Scientist: The target is a bacterial PIN domain-containing protein: MTLIFDAGAFVAAERGDRQVMALLKAELLAGRTPVTHGGVVGQIWRGGQGRQAPVARLLDGVEVVPLDDELGRHAGVLLKHTGGRDVIDAAVVLLARDGDTILTSDPGDLTALAAEADIHLDLVTV

The starting minibinder is: MSERERAAQRAIAANVRRLQAAGFEVVAIVVKEEGGRRVVYQARVTVNDDDSVTYTPIRRLSN

Here is the predicted structure of the unmutated complex.
Amino acid sequence: MTLIFDAGAFVAAERGDRQVMALLKAELLAGRTPVTHGGVVGQIWRGGQGRQAPVARLLDGVEVVPLDDELGRHAGVLLKHTGGRDVIDAAVVLLARDGDTILTSDPGDLTALAAEADIHLDLVTV
Amino acid sequence: MSERERAAQRAIAANVRRLQAAGFEVVAIVVKEEGGRRVVYQARVTVNDDDSVTYTPIRRLSN
């Protein structure tokens, strides 16, 4: 079971929420590496200075999958079926497999996407 | 219940307990068939003492 981070996990860390960093440390100690993708990094990265020092530390501990042509095409197909427009959210859902967990600030945005992708996952609100 | 099924149940329960102990709210996605249509719910996840998991619907998708 793998944790998937959306932008909300990094925003929580930026605002000083220590829960996400503590969870990352526990996962790494257990031999599990949380995952995100380059589109999420683009949503949250603004240079890593000041308030973003915790964001930089989180990124050091996660695997960043490229938002490449293959993932982008799969995200586009998923959006066609849901009527959505957020390719970054669609790609986040497509990182998950059955039994994975996505940390998100708004699980409502991801629920329809996950159901359409037929992926049985948990959502954690940050 | 087979040993494989029991192990899967324990793994799900352990994951939910870990996240809830860290202070997170865990929401599952539940898909049901109602009147021949797929209906999607968000459900609160509760781990029982015997490692079974109870899903309590909290929101139905509008569609």

Where do they meet?

Colleague: All structures and binding outcomes here are computed, not measured. The binder's Glu25 and Val27 pair backbones with the target strand at Thr125 and Leu123. Its first helix and following loop cover target Met1, Gln19, Leu23 and Val124, while its sheet and tail meet the target helix carrying Thr111 and Ala115.

Scientist: What happens on changing binder arginine 18 to glutamine?

Colleague: Predicted binding is weaker. In the binder helix, Arg18 forms a salt bridge with target Glu27, close to the like-charged target Arg32. The variant cannot be placed reliably on the target, so its contacts offer no explanation. Arginine stays.

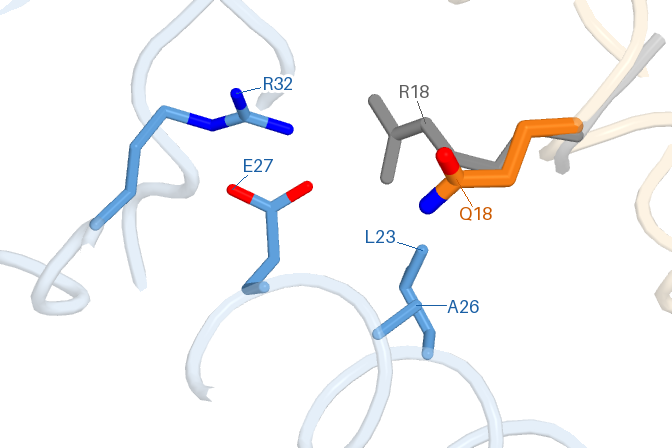
Arginine 18 (gray) to glutamine (orange), with target Leu23, Ala26, Glu27 and Arg32 (blue). Only one of the repeated predictions is pictured each time, with dashes for its possible hydrogen bonds; the text counts only contacts that most of the models share.

Scientist: And alanine 22 to methionine, together with leucine 61 to valine?

Colleague: The pair is predicted to be beneficial and becomes the incumbent. Binder Met22 keeps the helix's backbone hydrogen bond to target Gln19 and adds packing against target Ala22 and Leu23. In the binder's tail, Val61 retains target Thr111 but loses Ala112, and binder Leu19 gives up some packing. This variant alone cannot divide the credit.

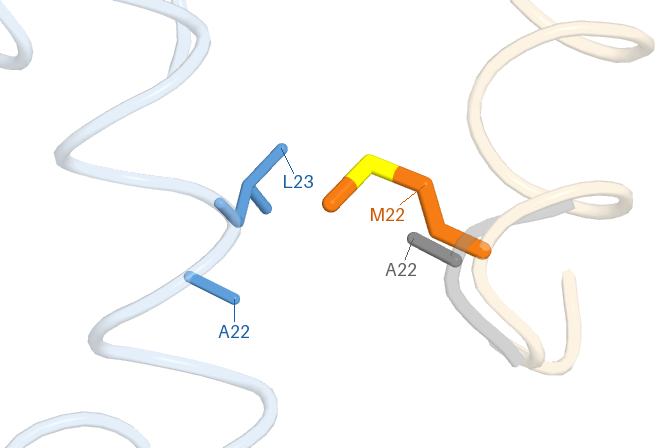
Alanine 22 to methionine, beside target Ala22 and Leu23.

Scientist: What about glutamine 42 to phenylalanine?

Colleague: Predicted binding is much weaker, so glutamine stays. From the binder's second strand, Gln42 hydrogen-bonds to target Thr111 and the backbone of Pro107. Phenylalanine rests against that proline but can form neither bond. A rigid, bulky ring probably suits this partly polar spot poorly.

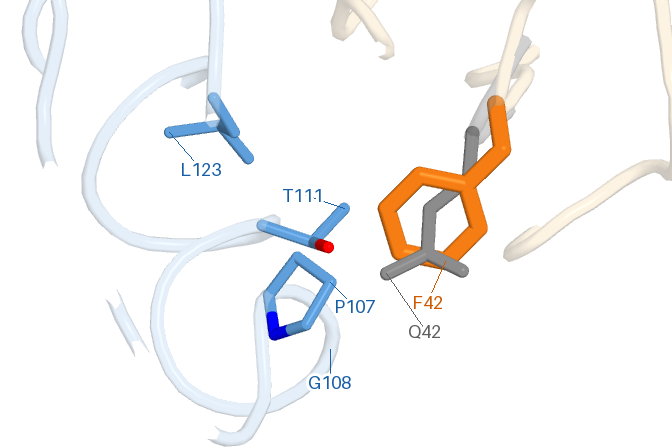
Glutamine 42 to phenylalanine, with target Pro107, Gly108, Thr111 and Leu123.

Scientist: On the same strand, valine 40 to isoleucine?

Colleague: That is predicted to be neutral. Both side chains lie against target Ala115, and the extra carbon finds no new partner. The incumbent stands.

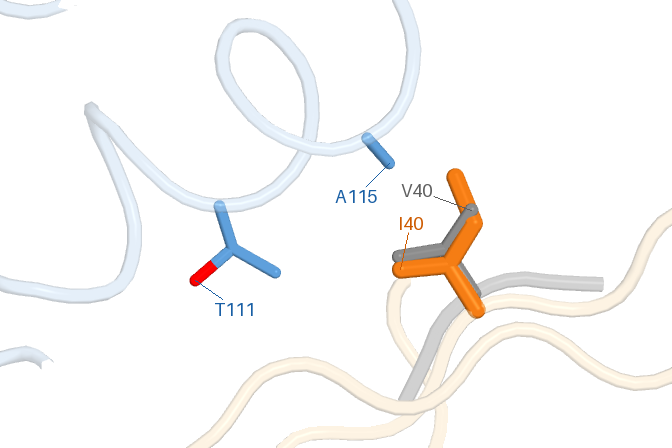
Valine 40 to isoleucine, near target Thr111 and Ala115.

Scientist: How does isoleucine 29 to alanine fare?

Colleague: Predicted binding is stronger, and alanine is carried forward. This first-strand position still touches target Thr111 and Ala115 but no longer reaches Leu121 or Leu123. Elsewhere, binder Asn15 gains a hydrogen bond to target Asp122 and binder Leu19 regains target Val124, although binder Glu25 loses its backbone pairing. The smaller side chain may let the binder settle differently.

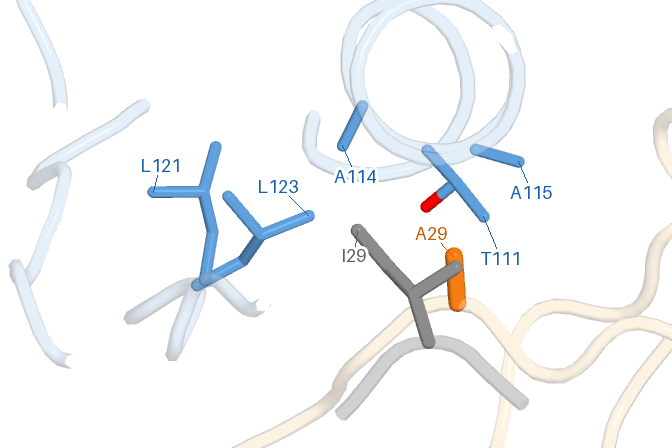
Isoleucine 29 to alanine, among target Thr111, Ala115, Leu121 and Leu123.

Scientist: What of returning valine 61 to leucine?

Colleague: It is predicted to be deleterious, so valine remains. Both touch target Thr111 and Ala112 here, leaving the difference unexplained by contacts. The result does suggest that valine contributed to the earlier double substitution.

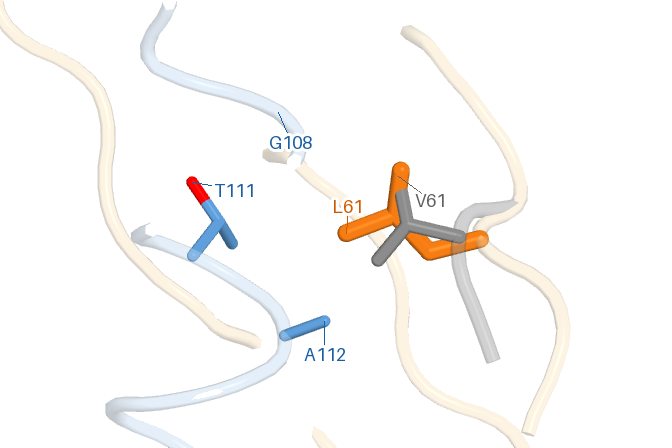
Valine 61 to leucine, facing target Gly108, Thr111 and Ala112.

Scientist: And valine 61 to isoleucine?

Colleague: Predicted binding is about the same, with the same target partners, and valine is kept. Isoleucine and valine both branch at the beta carbon, unlike leucine, so shape near the backbone may matter more than size.

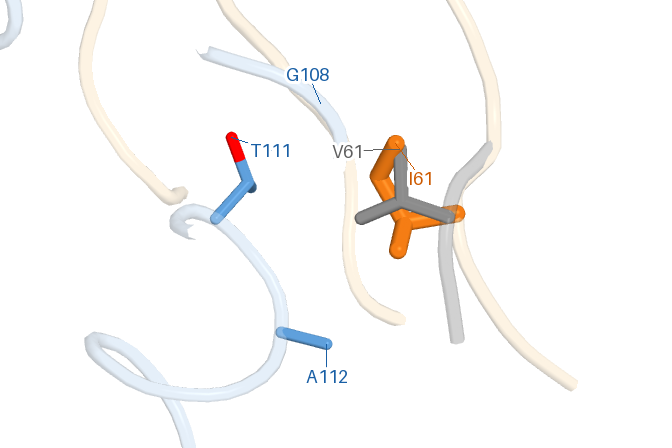
Valine 61 to isoleucine, facing target Gly108, Thr111 and Ala112.

Scientist: What does arginine 38 to leucine do?

Colleague: The substitution is predicted to be neutral and is not adopted. On the binder's second strand, Arg38 makes a salt bridge with target Glu116 and a hydrogen bond to the Ala115 backbone. Leucine has no lasting contact. Perhaps those polar interactions barely repay the cost of shedding water.

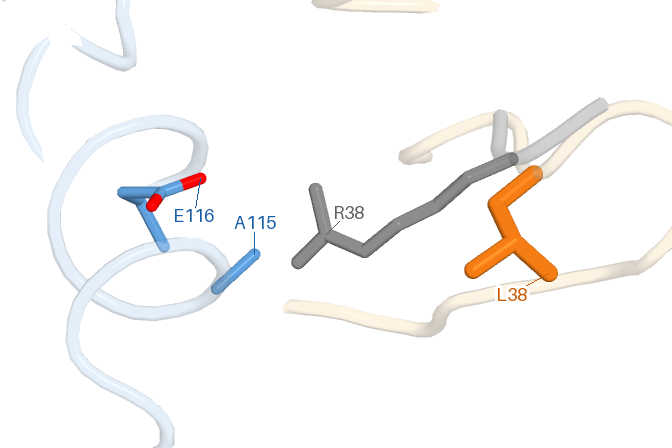
Arginine 38 to leucine, near target Ala115 and Glu116.

Scientist: Methionine 22 to arginine?

Colleague: Predicted binding hardly changes, and methionine stays. Arginine loses the packing against target Leu23 but preserves the backbone hydrogen bond to Gln19. Methionine's packing therefore seems dispensable in this incumbent.

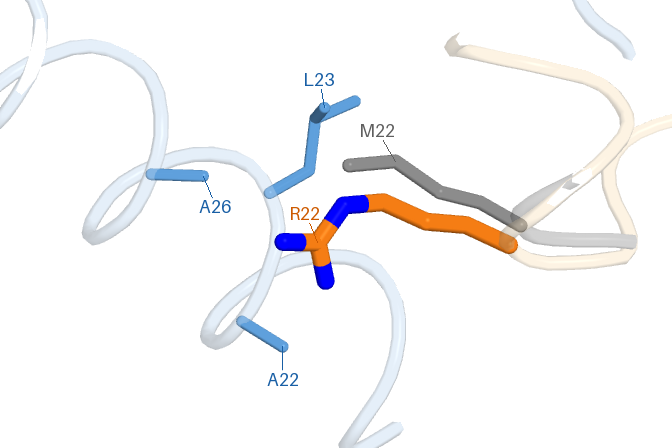
Methionine 22 to arginine, beside target Ala22, Leu23 and Ala26.

Scientist: How about isoleucine 12 to tryptophan with tyrosine 55 to serine?

Colleague: Together they are predicted to be neutral, and neither is kept. Both original residues, in the binder's helix and third strand, touch target His120. Tryptophan instead packs against and hydrogen-bonds to target Asp122, which loses its bond to binder Asn15, while serine finds no stable partner. Gains and losses might cancel, but the individual effects are unknown.

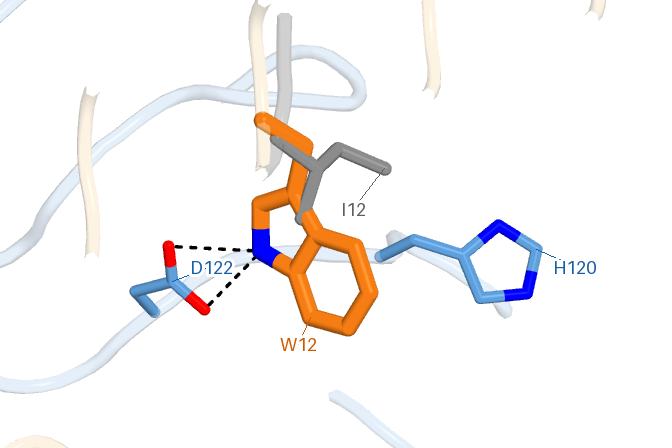
Isoleucine 12 to tryptophan, with target His120 and Asp122.

Scientist: And valine 27 to lysine?

Colleague: Predicted binding is essentially unchanged, so the incumbent holds. Lysine still touches target Pro107 and keeps the backbone hydrogen bond to Leu123, though it no longer packs against that leucine. Strand pairing uses main-chain atoms, which may explain the tolerance.

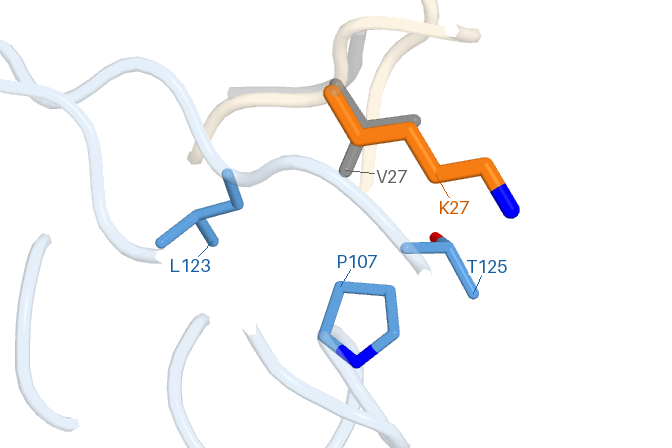
Valine 27 to lysine, near target Pro107, Leu123 and Thr125.

Scientist: What comes of asparagine 15 to methionine plus glutamine 42 to methionine?

Colleague: This variant has weaker predicted binding and is set aside. Binder Met15 still touches target Met1 but loses asparagine's hydrogen bonds to target Thr101 and Asp122. Binder Met42 packs against target Pro107 and Thr111, which glutamine only grazes in this incumbent. Losing the polar amides plausibly costs more than the packing returns, but neither substitution can be blamed separately.

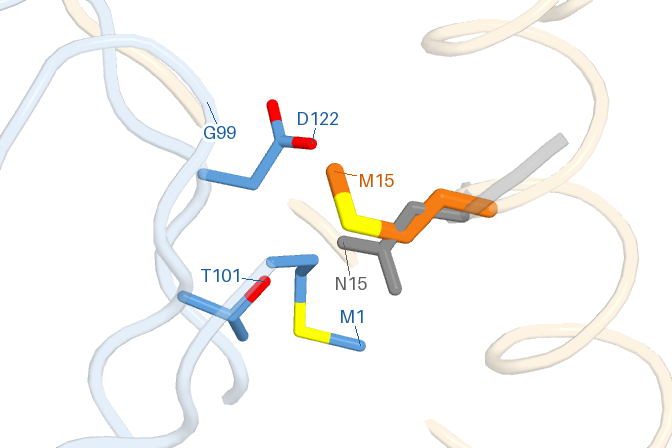
Asparagine 15 to methionine, among target Met1, Gly99, Thr101 and Asp122.

Scientist: Valine 26 to leucine, on the first strand?

Colleague: That is predicted to be deleterious, and valine stays. Leucine keeps the contact with target Asp122 and also reaches Val124. Meanwhile, binder Leu19 loses target Val124, and binder Asn15 loses its bond to target Asp122. The longer side chain may crowd its neighbours.

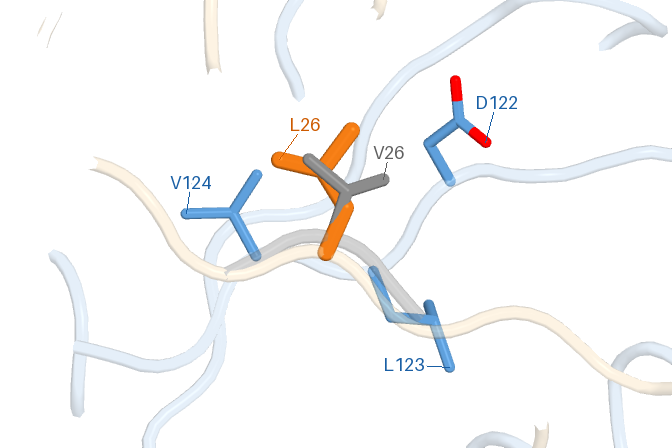
Valine 26 to leucine, along target Asp122, Leu123 and Val124.

Scientist: What about isoleucine 12 to arginine?

Colleague: Predicted binding is much stronger, making this the incumbent. Binder Arg12 trades packing against target His120 for a salt bridge with Asp122. Binder Asn15 loses its bond to that aspartate, but binder Glu25 pairs with target Thr125 again. Charge complementarity is the likely reason, consistent with uncharged tryptophan reaching the same aspartate without predicted benefit, albeit alongside another substitution.

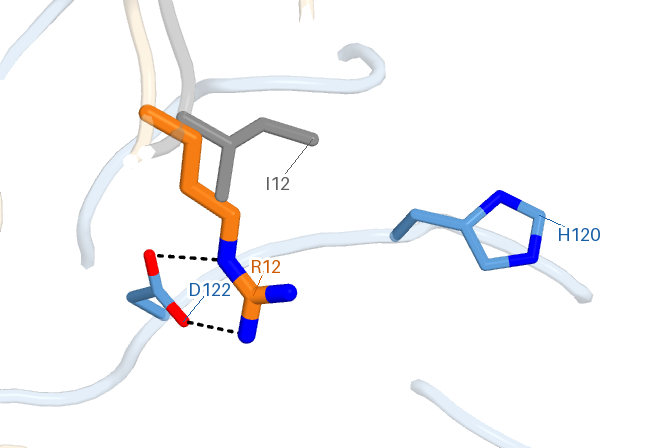
Isoleucine 12 to arginine, with target His120 and Asp122.

Scientist: And valine 27 to alanine?

Colleague: It is predicted to be neutral, so valine remains. Alanine gives up packing against target Pro107 and Leu123 while the backbone bond persists. As with lysine, the main chain appears to do the work.

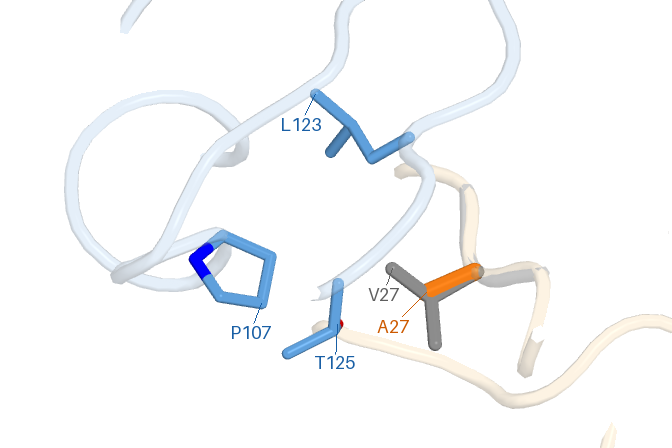
Valine 27 to alanine, near target Pro107, Leu123 and Thr125.

Scientist: How does arginine 18 to alanine fare?

Colleague: Predicted binding stays about level, and arginine is retained. Alanine loses the salt bridge to target Glu27 but also removes a positive charge near target Arg32, so the effects may offset. The bridge seems inessential here, and its loss alone is a doubtful explanation for glutamine's result in the starting design.

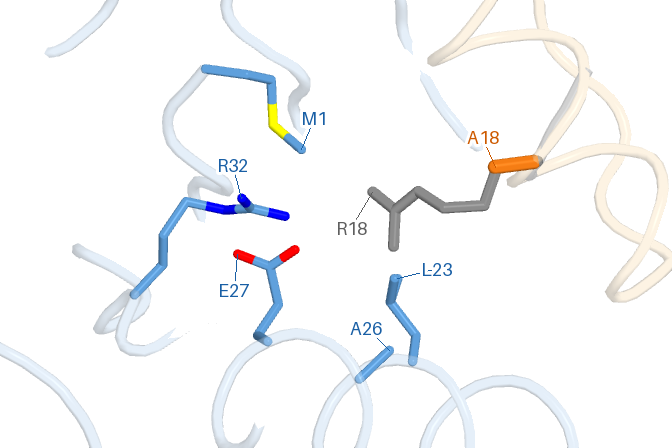
Arginine 18 to alanine, with target Leu23, Glu27 and Arg32.

Scientist: Which design ranks best overall?

Colleague: The one carrying Arg12, Met22, Ala29 and Val61: MSERERAAQRARAANVRRLQAMGFEVVAAVVKEEGGRRVVYQARVTVNDDDSVTYTPIRRVSN

Its predicted binding is much stronger than the start's, and its interface is modelled with confidence.

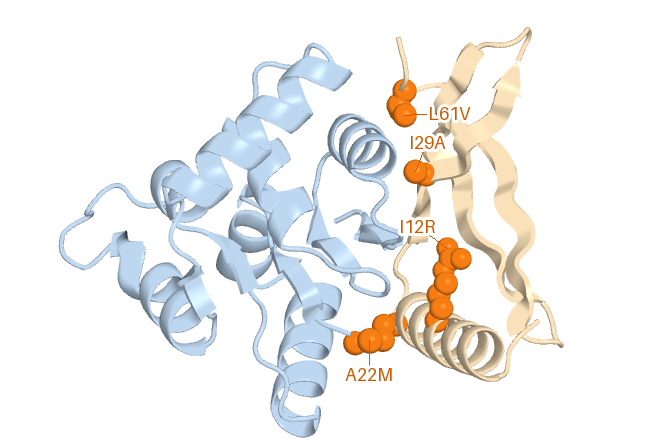
The final complex, with the target pale blue, the binder pale orange and side chains that differ from the start as orange spheres.

Scientist: So what does this target want from a binder?

Colleague: The predictions favor backbone pairing through binder positions 25 and 27, with arginine at 12 facing target Asp122. Against the target's Thr111 helix, they favor a small residue at binder position 29 and a beta-branched one at 61. Binder Leu19 and Phe24 supply hydrophobic packing, though neither is varied. Amides at binder positions 15 and 42 look worth keeping, with less direct evidence for 15, while 22, 27, 38 and 40 tolerate the alternatives tried. In the binder, the predictions argue against phenylalanine at 42 above all, and also against leucine at 26 or 61, glutamine at 18, and paired methionines at 15 and 42.